Engineer: This site poses a problem of mixed charge: a helix rich in glutamate lies beside strands where arginines, acids and serines are interspersed, and one nanobody has to suit both. The target is an archaeal dihydroneopterin aldolase.

The target sequence is: MPTEREAAAFEAGIKLGALYHQFVGSPVSAETAESLEVAMEESISLQPFVRSVSVEIDRQMLGRNVFGYGELAGKMLRAEVEIDRHGARVRARLEYDPQADYPLMSLLD

The starting nanobody is: QVQLQESGGGLVQPGGSLRLSCAASGSLDSSIYVGWYRQPPGKQREWVATINARGLTNYADSVKGRFAISRDNAKNTVYLQMNDLKPEDTAVYYCNAPDEYDDSWGQGTQVTVSS

In silico complex, binder last:
């Protein structure tokens, strides 16, 4: 059987993955970015074992089409979740890694 | 490093109220969230409530509707308002505010709910 810590780490991965895949591609502008951050935080916070979630969209990376908006990309996201599953506490982060050109998901100490 | 100090604990009768405070030595604006935990006698520490930098709150099922977490960034303080207290709420209450690389915990404040 997995340890409680291993199970909590698995949950943290699920939540970051859900945050990424459910929201990447969404229309976004500088004017709507805060509302989208709130929606992401509230949505993930509903899920089991989530103690906190924080999301930031990098406004400097936002594009604009002829209608004044862009699409949310993974590299624009910085997010952190904290999971507490049966007393096992795990933190995880989504953050763009420019060396790998990849929105990296990792466990925190 | 943010240093934390809990206060506001005490002895209270069932149905009573207490407000706990978590005062920080530095700005809480850089903390992603602040959480309250409790350790009941003879049990493991358990999560109670969390508030993130935006003010989004989350609560353990056992305290929903009775406890309210809030923050005052001007005072660098997070509060836990505890209403309708029950004997099961008896515990040492701790606050926690992780910074980027470290966890910060206070020393705790005792809450005793006794008839």
């Amino acid at each position: 059987m997995p340890t409680e810590r291993e199970a909590a780490a698995f949950e943290a991965g699920i939540k970051l993955g859900a945050l990424y895949h459910q929201f990447v591609g969404s229309p976004v502008s500088a004017e709507t970015a805060e509302s989208l951050e709130v929606a992401m935080e509230e949505s993930i916070s509903l899920q089991p074992f989530v103690r906190s979630v924080s999301v930031e969209i990098d406004r400097q990376m936002l594009g604009r089409n002829v209608f004044g908006y862009g699409e949310l990309a993974g590299k624009m996201l910085r997010a952190e979740v904290e999971i507490d599953r049966h007393g096992a506490r795990v933190r995880a982060r989504l953050e763009y890694d420019p060396q790998a050109d990849y929105p990296l998901m990792s466990l925190l100490d | 490093q943010v240093q934390l100090q809990e206060s506001g604990g005490g002895l209270v009768q069932p149905g009573g109220s207490l407000r706990l405070s978590c005062a920080a030595s530095g700005s809480l604006d850089s903390s992603i969230y602040v959480g309250w935990y409790r350790q009941p006698p003879g049990k493991q520490r358990e999560w109670v409530a969390t508030i993130n930098a935006r003010g989004l709150t989350n609560y353990a099922d056992s305290v929903k509707g009775r406890f309210a977490i809030s923050r005052d960034n001007a005072k660098n303080t997070v509060y836990l308002q505890m209403n309708d207290l029950k004997p099961e709420d008896t515990a040492v209450y701790y606050c926690n505010a992780p910074d980027e690389y470290d966890d910060s915990w206070g020393q705790g404040t005792q809450v005793t709910v006794s008839s």

Analyst: Every structure and binding effect here is computed, a judgement from a predicted interface rather than a measurement. Numbering runs sequentially along each chain, not by an antibody scheme, and each mutant is built on and compared with the running best.

Engineer: Take R54S/E100K. The binder's Arg54, in CDR2, forms salt bridges with the target's helical Glu37 and Glu41, rests on Val38 and hydrogen-bonds to the Val55 backbone. Its Glu100, in CDR3, only grazes target Arg78, Arg91 and Arg93. What does this pair do to binding?

Analyst: Predicted binding becomes weaker, and the mutant has no reliable docked position. Serine probably cannot reach the helix acids, while lysine brings positive charge toward arginines. Either could be responsible, and the starting design remains the running best.

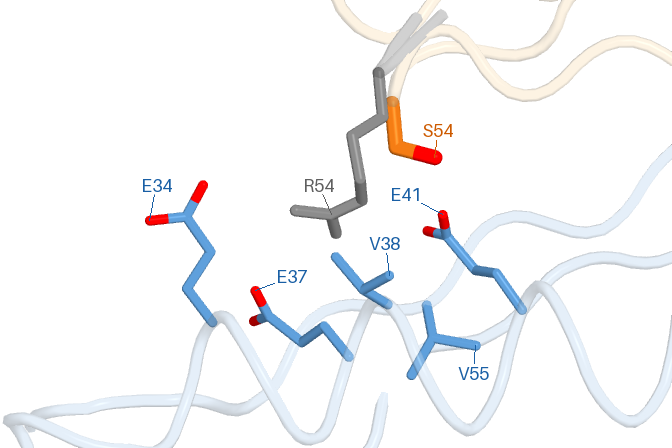
R54S laid onto the earlier pose near target Glu37, Val38 and Glu41, with the old side chain gray, the new one orange and target residues blue. The close-ups each come from a single predicted structure, whose polar contacts are dashed; a bond that most other predictions lack is treated as absent in the text.

Engineer: The binder's Pro98, in CDR3, lightly brushes target Glu82, Arg89 and Arg91. Is P98D likely to reinforce the interaction?

Analyst: No, it is likely undermined, and the model cannot place the binder with confidence. Such faint contacts do not explain that; perhaps proline's rigid ring holds the loop in shape.

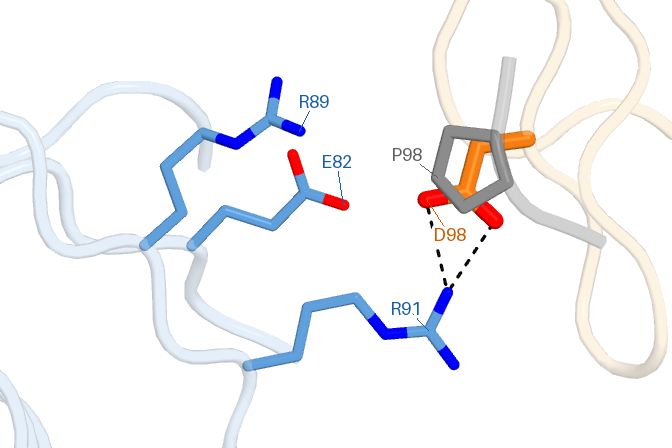
P98D beside target Glu82, Arg89 and Arg91.

Engineer: In Y33W/R54H, the binder's Arg54 again gives way. Its Tyr33, in CDR1, lies against target Ser52 and Glu82 and hydrogen-bonds to Glu82 and Arg89. Would binding be unaffected?

Analyst: No, predicted binding rises greatly, and this becomes the running best. Trp33 spreads over target Ser52, Val53, Ser54, Glu80, Val81 and Glu82. His54 lies along the helix against Glu34, Glu37, Val38 and Glu41, hydrogen-bonding to Glu37 and Glu41. Nearby hydrogen bonds rearrange, with the binder's Thr50 moving from the target's Arg51 backbone to Ser52. Broader ring packing plausibly outweighs the lost salt bridges, though neither mutation can be credited alone.

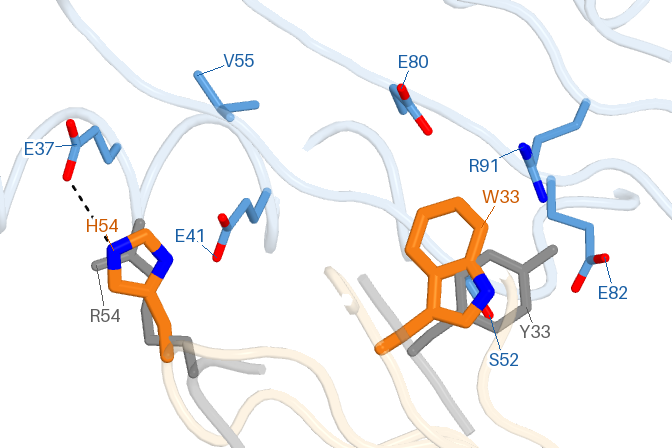
Y33W/R54H with target Glu37, Glu41, Ser52, Glu80 and Glu82.

Engineer: The binder's Asn58, in CDR2, now hydrogen-bonds to the backbone of target Val50 and Arg51. Suppose N58Q were present. Would it be a poorer binder?

Analyst: Yes, a much poorer one in the prediction. Gln58 bonds to the backbone of target Ser45 and Val50, giving up Arg51, and the binder's Glu100 ends up near the like-charged target Glu80. Backbone partners offer little give, so one extra methylene may be enough to shift the fit.

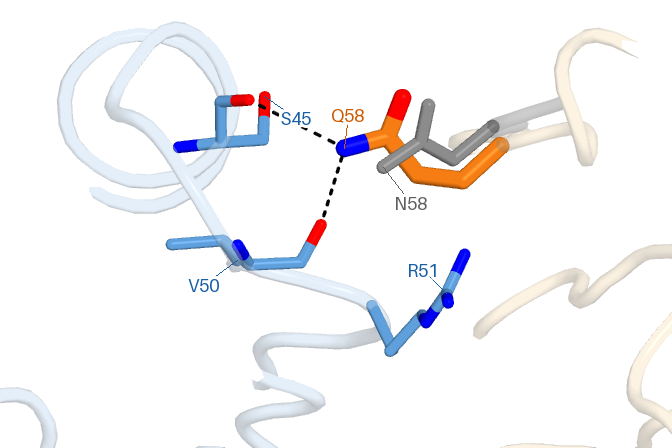
N58Q with target Ser45, Val50 and Arg51.

Engineer: W33Y/D99L replaces the binder's Trp33, which spans the strands, and its CDR3 Asp99, whose backbone bonds to target Arg91. What follows for binding?

Analyst: It is computed to weaken. Tyr33 hydrogen-bonds to target Glu82 but covers only that residue and Ser52, and Leu99 finds no lasting partner. That fits a preference for the larger ring, although losing Asp99 could also account for it.

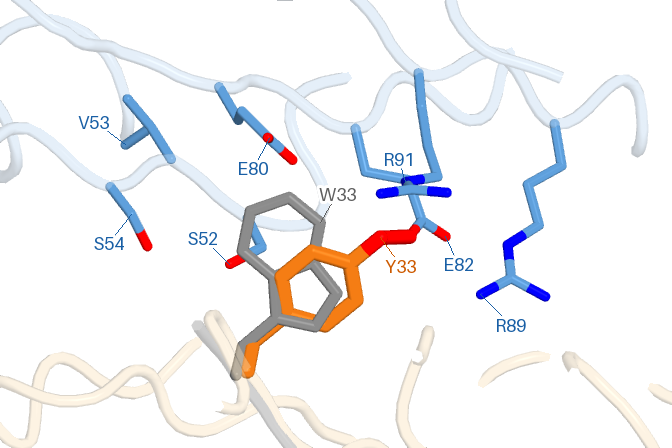
W33Y among target Ser52, Val53, Ser54, Glu80 and Glu82.

Engineer: The binder's Ile32, in CDR1, sits against target Ser54 and Glu80, and its His54 lines the helix. Is I32T/H54R likely to strengthen the interaction?

Analyst: No, it is likely weakened. Thr32 keeps touching target Ser54 and hydrogen-bonds to Glu80. Arg54 regains its salt bridges but does not touch Glu34, and the binder's Thr50 loses its bond to target Ser52. The added polar links apparently do not repay the lost packing, though the two mutations are not separated.

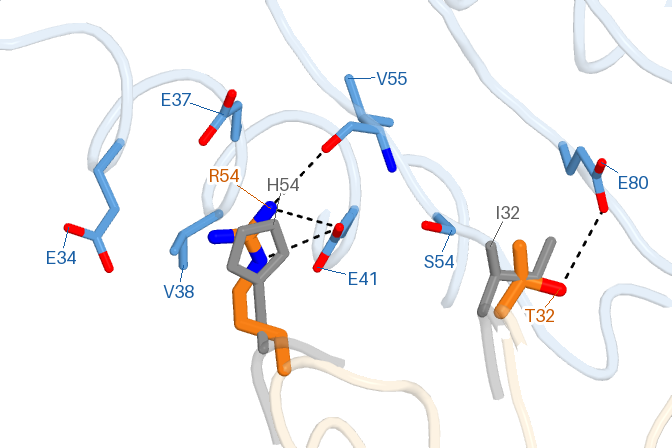
I32T/H54R with target Glu34, Glu37, Glu41, Ser54 and Glu80.

Engineer: I32Q/T50I changes the same Ile32 along with the binder's Thr50, the CDR2 residue bonded to target Ser52. Is it true that binding would stay the same?

Analyst: No, it is expected to drop. Gln32 hydrogen-bonds to target Glu80 and, through its backbone, to Ser54. Ile50 leans on target Arg51 and Ser52 but has no hydroxyl to offer, and the binder's His54 slips off Glu34. The missing hydroxyl is one possible cause, the polar residue at 32 another.

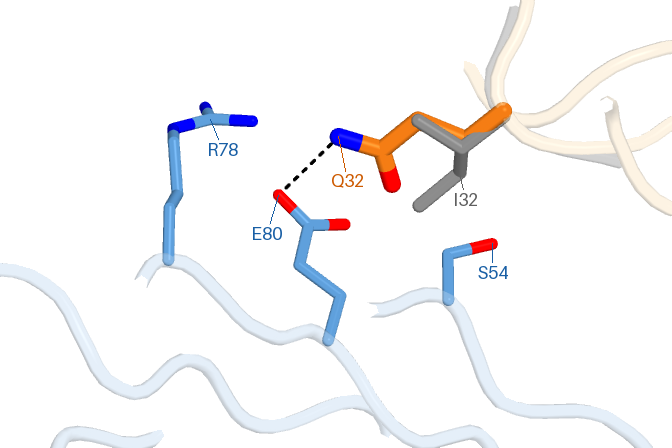
I32Q near target Ser54, Arg78 and Glu80.

Engineer: The binder's Asp103, in CDR3, makes a salt bridge with target Arg89. With D103E, would it bind less well?

Analyst: No, it is predicted to bind better, and D103E joins the running best. Glu103 keeps the salt bridge despite approaching the target's acidic Glu82. The binder's framework Tyr37 now hydrogen-bonds to Glu82 and Arg89 and rests against Arg89. The longer acid may hold that arginine where the tyrosine can engage it.

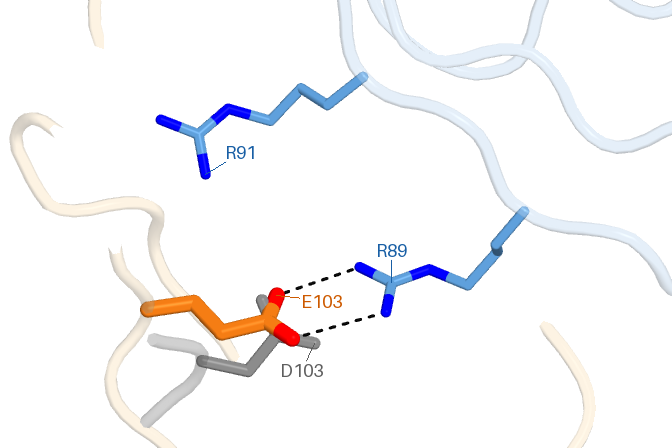
D103E with target Arg89 and Arg91.

Engineer: I32V/E103D shortens both that Glu103, paired with target Arg89, and the binder's Ile32, which in this model only skims target Ser54. What is the consequence?

Analyst: Modelled binding becomes weaker. Val32 rests on target Ser54, but Asp103 has no stable contact, and the binder's Tyr37 loses its bond to Glu82 and its packing on Arg89. This agrees with the longer acid supporting that cluster, though valine may contribute.

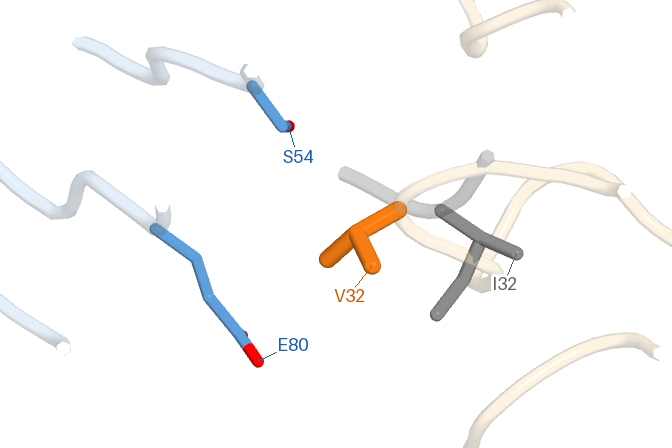
I32V with target Ser54 and Glu80.

Engineer: Consider T50V/D99L. The binder's Thr50 touches and hydrogen-bonds to target Ser52, and its Asp99 backbone bonds to Arg91. Is the interaction likely to be reinforced?

Analyst: No, it is likely undermined severely. Val50 contacts target Arg51 and Ser52 without the hydrogen bond, and Leu99 hardly reaches Arg91. The binder's Tyr37 trades its Glu82 bond for one to Arg51, and its Leu56 leaves target Glu42. Valine is nearly threonine's shape, which points to the hydroxyl, but D99L has appeared in an earlier weakened mutant too.

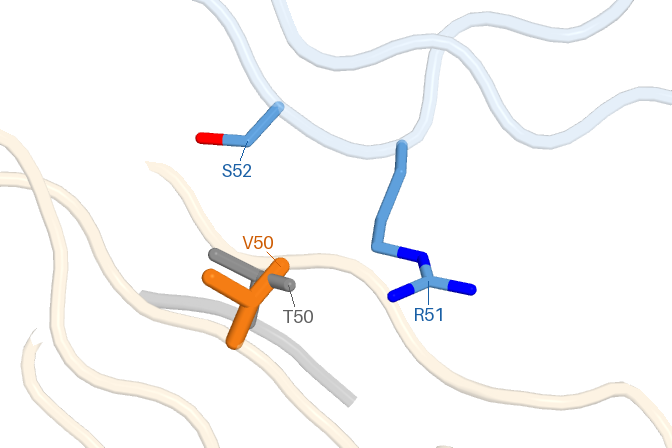
T50V with target Arg51 and Ser52.

Engineer: The binder's Ala53, in CDR2, has no consistent contact with the target. Would A53K leave binding unaffected?

Analyst: No, predicted binding rises, and the running best takes on A53K. Lys53 forms a salt bridge with the target's strand residue Glu56. It seems to reach an unused charge while leaving the other contacts intact.

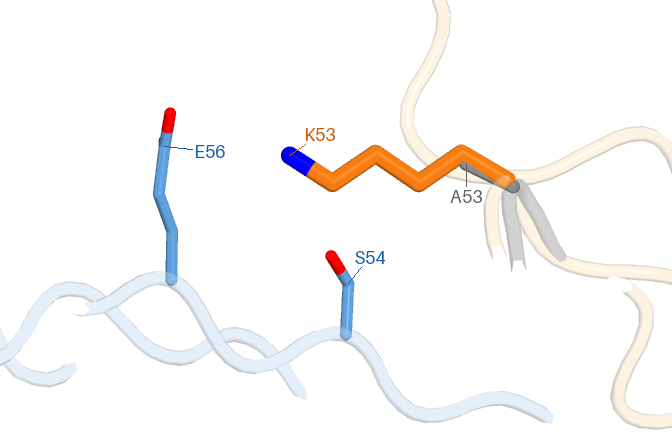
A53K with target Ser54 and Glu56.

Engineer: The binder's Tyr101, in CDR3, is in marginal contact with target Arg91, Arg93 and Leu108. Suppose Y101D were present. Would binding suffer?

Analyst: No, it is predicted to be about as good as before. Asp101 gains a salt bridge with target Arg93, but the binder's Glu100 loses those it now has with Arg78 and Arg93, and its Asp99 lets go of Arg91. The gain and losses seem to cancel, and Tyr101 stays.

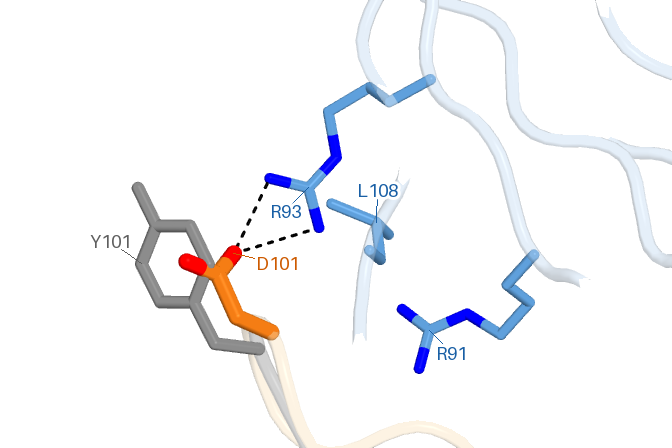
Y101D with target Arg91, Arg93 and Leu108.

Engineer: In I32L/N52M, the binder's Ile32 starts out against target Ser54 and Glu80. Its Asn52, in CDR2, hydrogen-bonds to target Glu41 and the Val53 backbone. How does binding respond?

Analyst: It becomes far weaker in the prediction, with no dependable binding pose. Methionine cannot reproduce the amide's link between helix and strand, which is a plausible cause, although leucine's different branching may also matter.

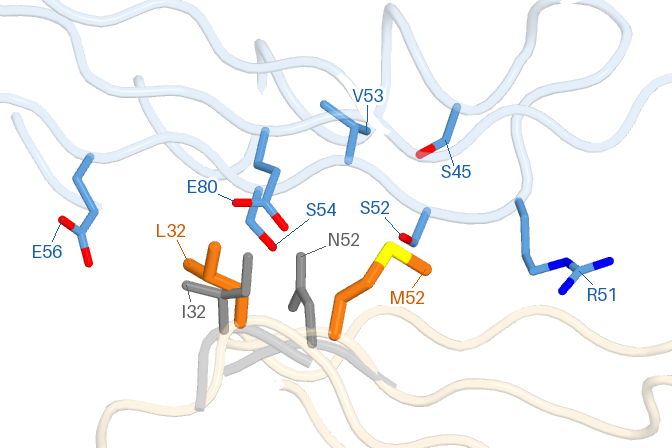
I32L/N52M near target Ser52, Val53, Ser54 and Glu80.

Engineer: T50R on its own replaces the binder threonine that nestles against target Ser52 and bonds to it. Is that likely to reinforce the interaction?

Analyst: No, it is likely to undermine it badly, and no convincing complex emerges. Arginine is probably too large for this spot and brings positive charge near target Arg51. With the isoleucine and valine mutants, this suggests the position suits something both small and polar.

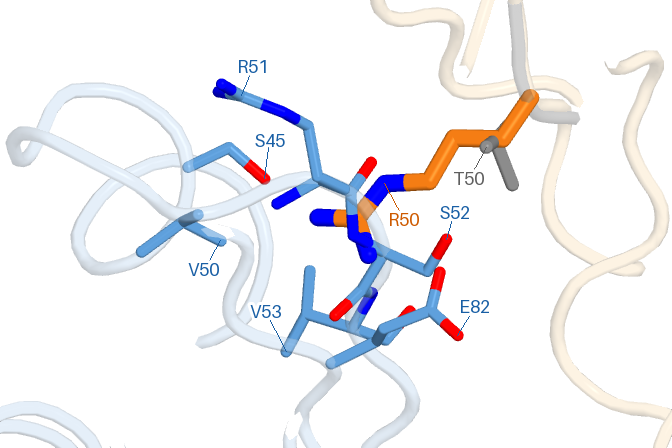
T50R laid onto the earlier pose near target Val50, Arg51, Ser52 and Glu82.

Engineer: The binder's Gly55, in CDR2, makes no regular contact with the target. Is it true that G55S would make no difference?

Analyst: Yes, predicted binding is essentially unaffected. Ser55 finds no partner either, so the loop seems to tolerate a small side chain without profiting from it. Gly55 is retained.

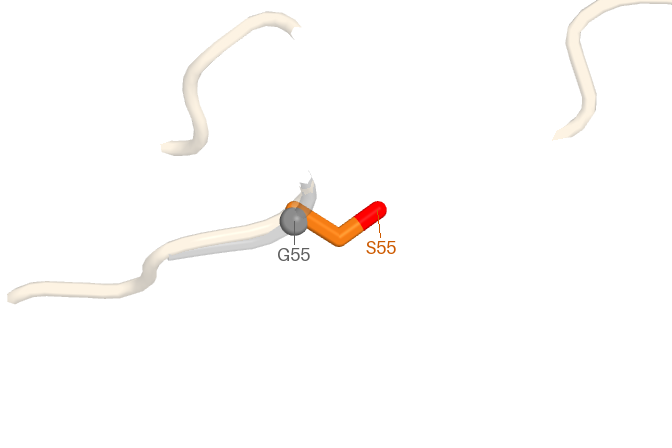
G55S, with no target residue close enough to be drawn.

Engineer: The binder's Glu100 forms salt bridges with target Arg78 and Arg93, bonds through its backbone to Arg91 and Arg93, and lies near the like-charged Glu95. Would E100D make a poorer binder?

Analyst: No, the model finds it about as good, and Glu100 stays. Asp100 keeps the backbone bonds and the Arg93 bridge. It loses Arg78 but also sits clear of Glu95, which may balance out. The binder's Tyr101 settles on target Leu108, while its Asp99 releases Arg91.

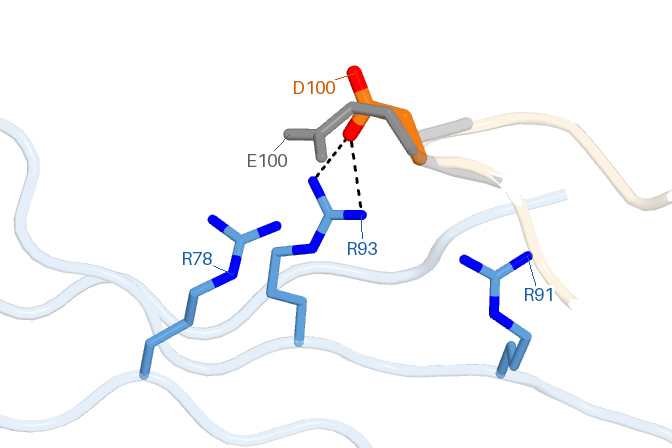
E100D with target Arg78, Arg91 and Arg93.

Engineer: The binder's Asp102, in CDR3, hydrogen-bonds through its backbone to target Arg91. What does D102I do to binding?

Analyst: Predicted binding becomes much weaker. Ile102 makes no persistent contact, and the binder's Tyr37 stops packing against target Arg89. Since the lost bond came from the backbone, the effect is probably indirect: a branched, hydrophobic residue may reshape this acidic loop.

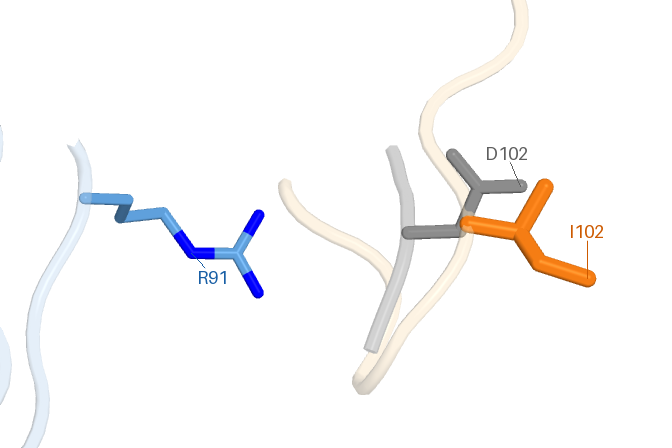
D102I with target Arg91.

Engineer: Which design is best overall?

Analyst: The one carrying Y33W/A53K/R54H/D103E. It is predicted to bind far better than the start, with a confidently modelled interface.

Its sequence is: QVQLQESGGGLVQPGGSLRLSCAASGSLDSSIWVGWYRQPPGKQREWVATINKHGLTNYADSVKGRFAISRDNAKNTVYLQMNDLKPEDTAVYYCNAPDEYDESWGQGTQVTVSS

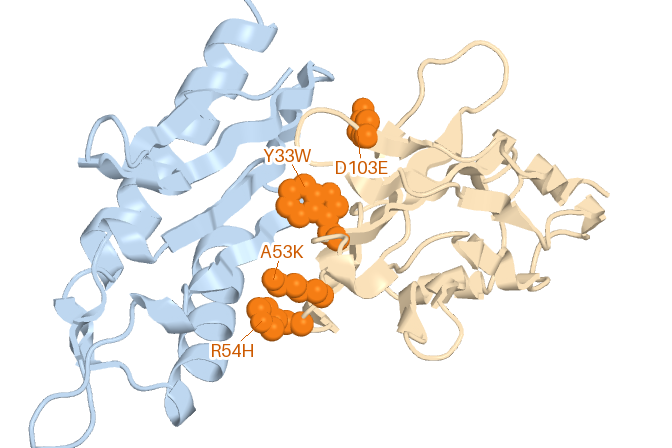
The whole final complex, with the target pale blue, the binder pale orange and side chains that differ from the start as orange spheres.

Engineer: What does this target want from a binder?

Analyst: The predictions favor rings over both strands and helix: tryptophan at binder position 33 across the target's strands, and histidine at 54 against its helix acids, a pair that succeeded together. Ile32 packs alongside, though its replacements never came alone. CDR2 does best with compact hydrogen-bonding residues, namely Thr50 for target Ser52, Asn52 for Glu41 and the Val53 backbone, and Asn58 for the Val50 and Arg51 backbone.

Charge is favored where it meets a specific partner: binder Lys53 with target Glu56, and binder Glu103, helped by Tyr37, with target Arg89. An acidic CDR3 suits the remaining arginines, with either acid serving at 100 and some freedom at 101, as at 55 in CDR2. The predictions argue against bulk at 50, a longer amide at 58, aspartate in place of Pro98 and isoleucine at 102. Less certainly, because those mutations came in pairs, they discourage hydrophobic residues at 50, 52 and 99, serine at 54 and lysine at 100.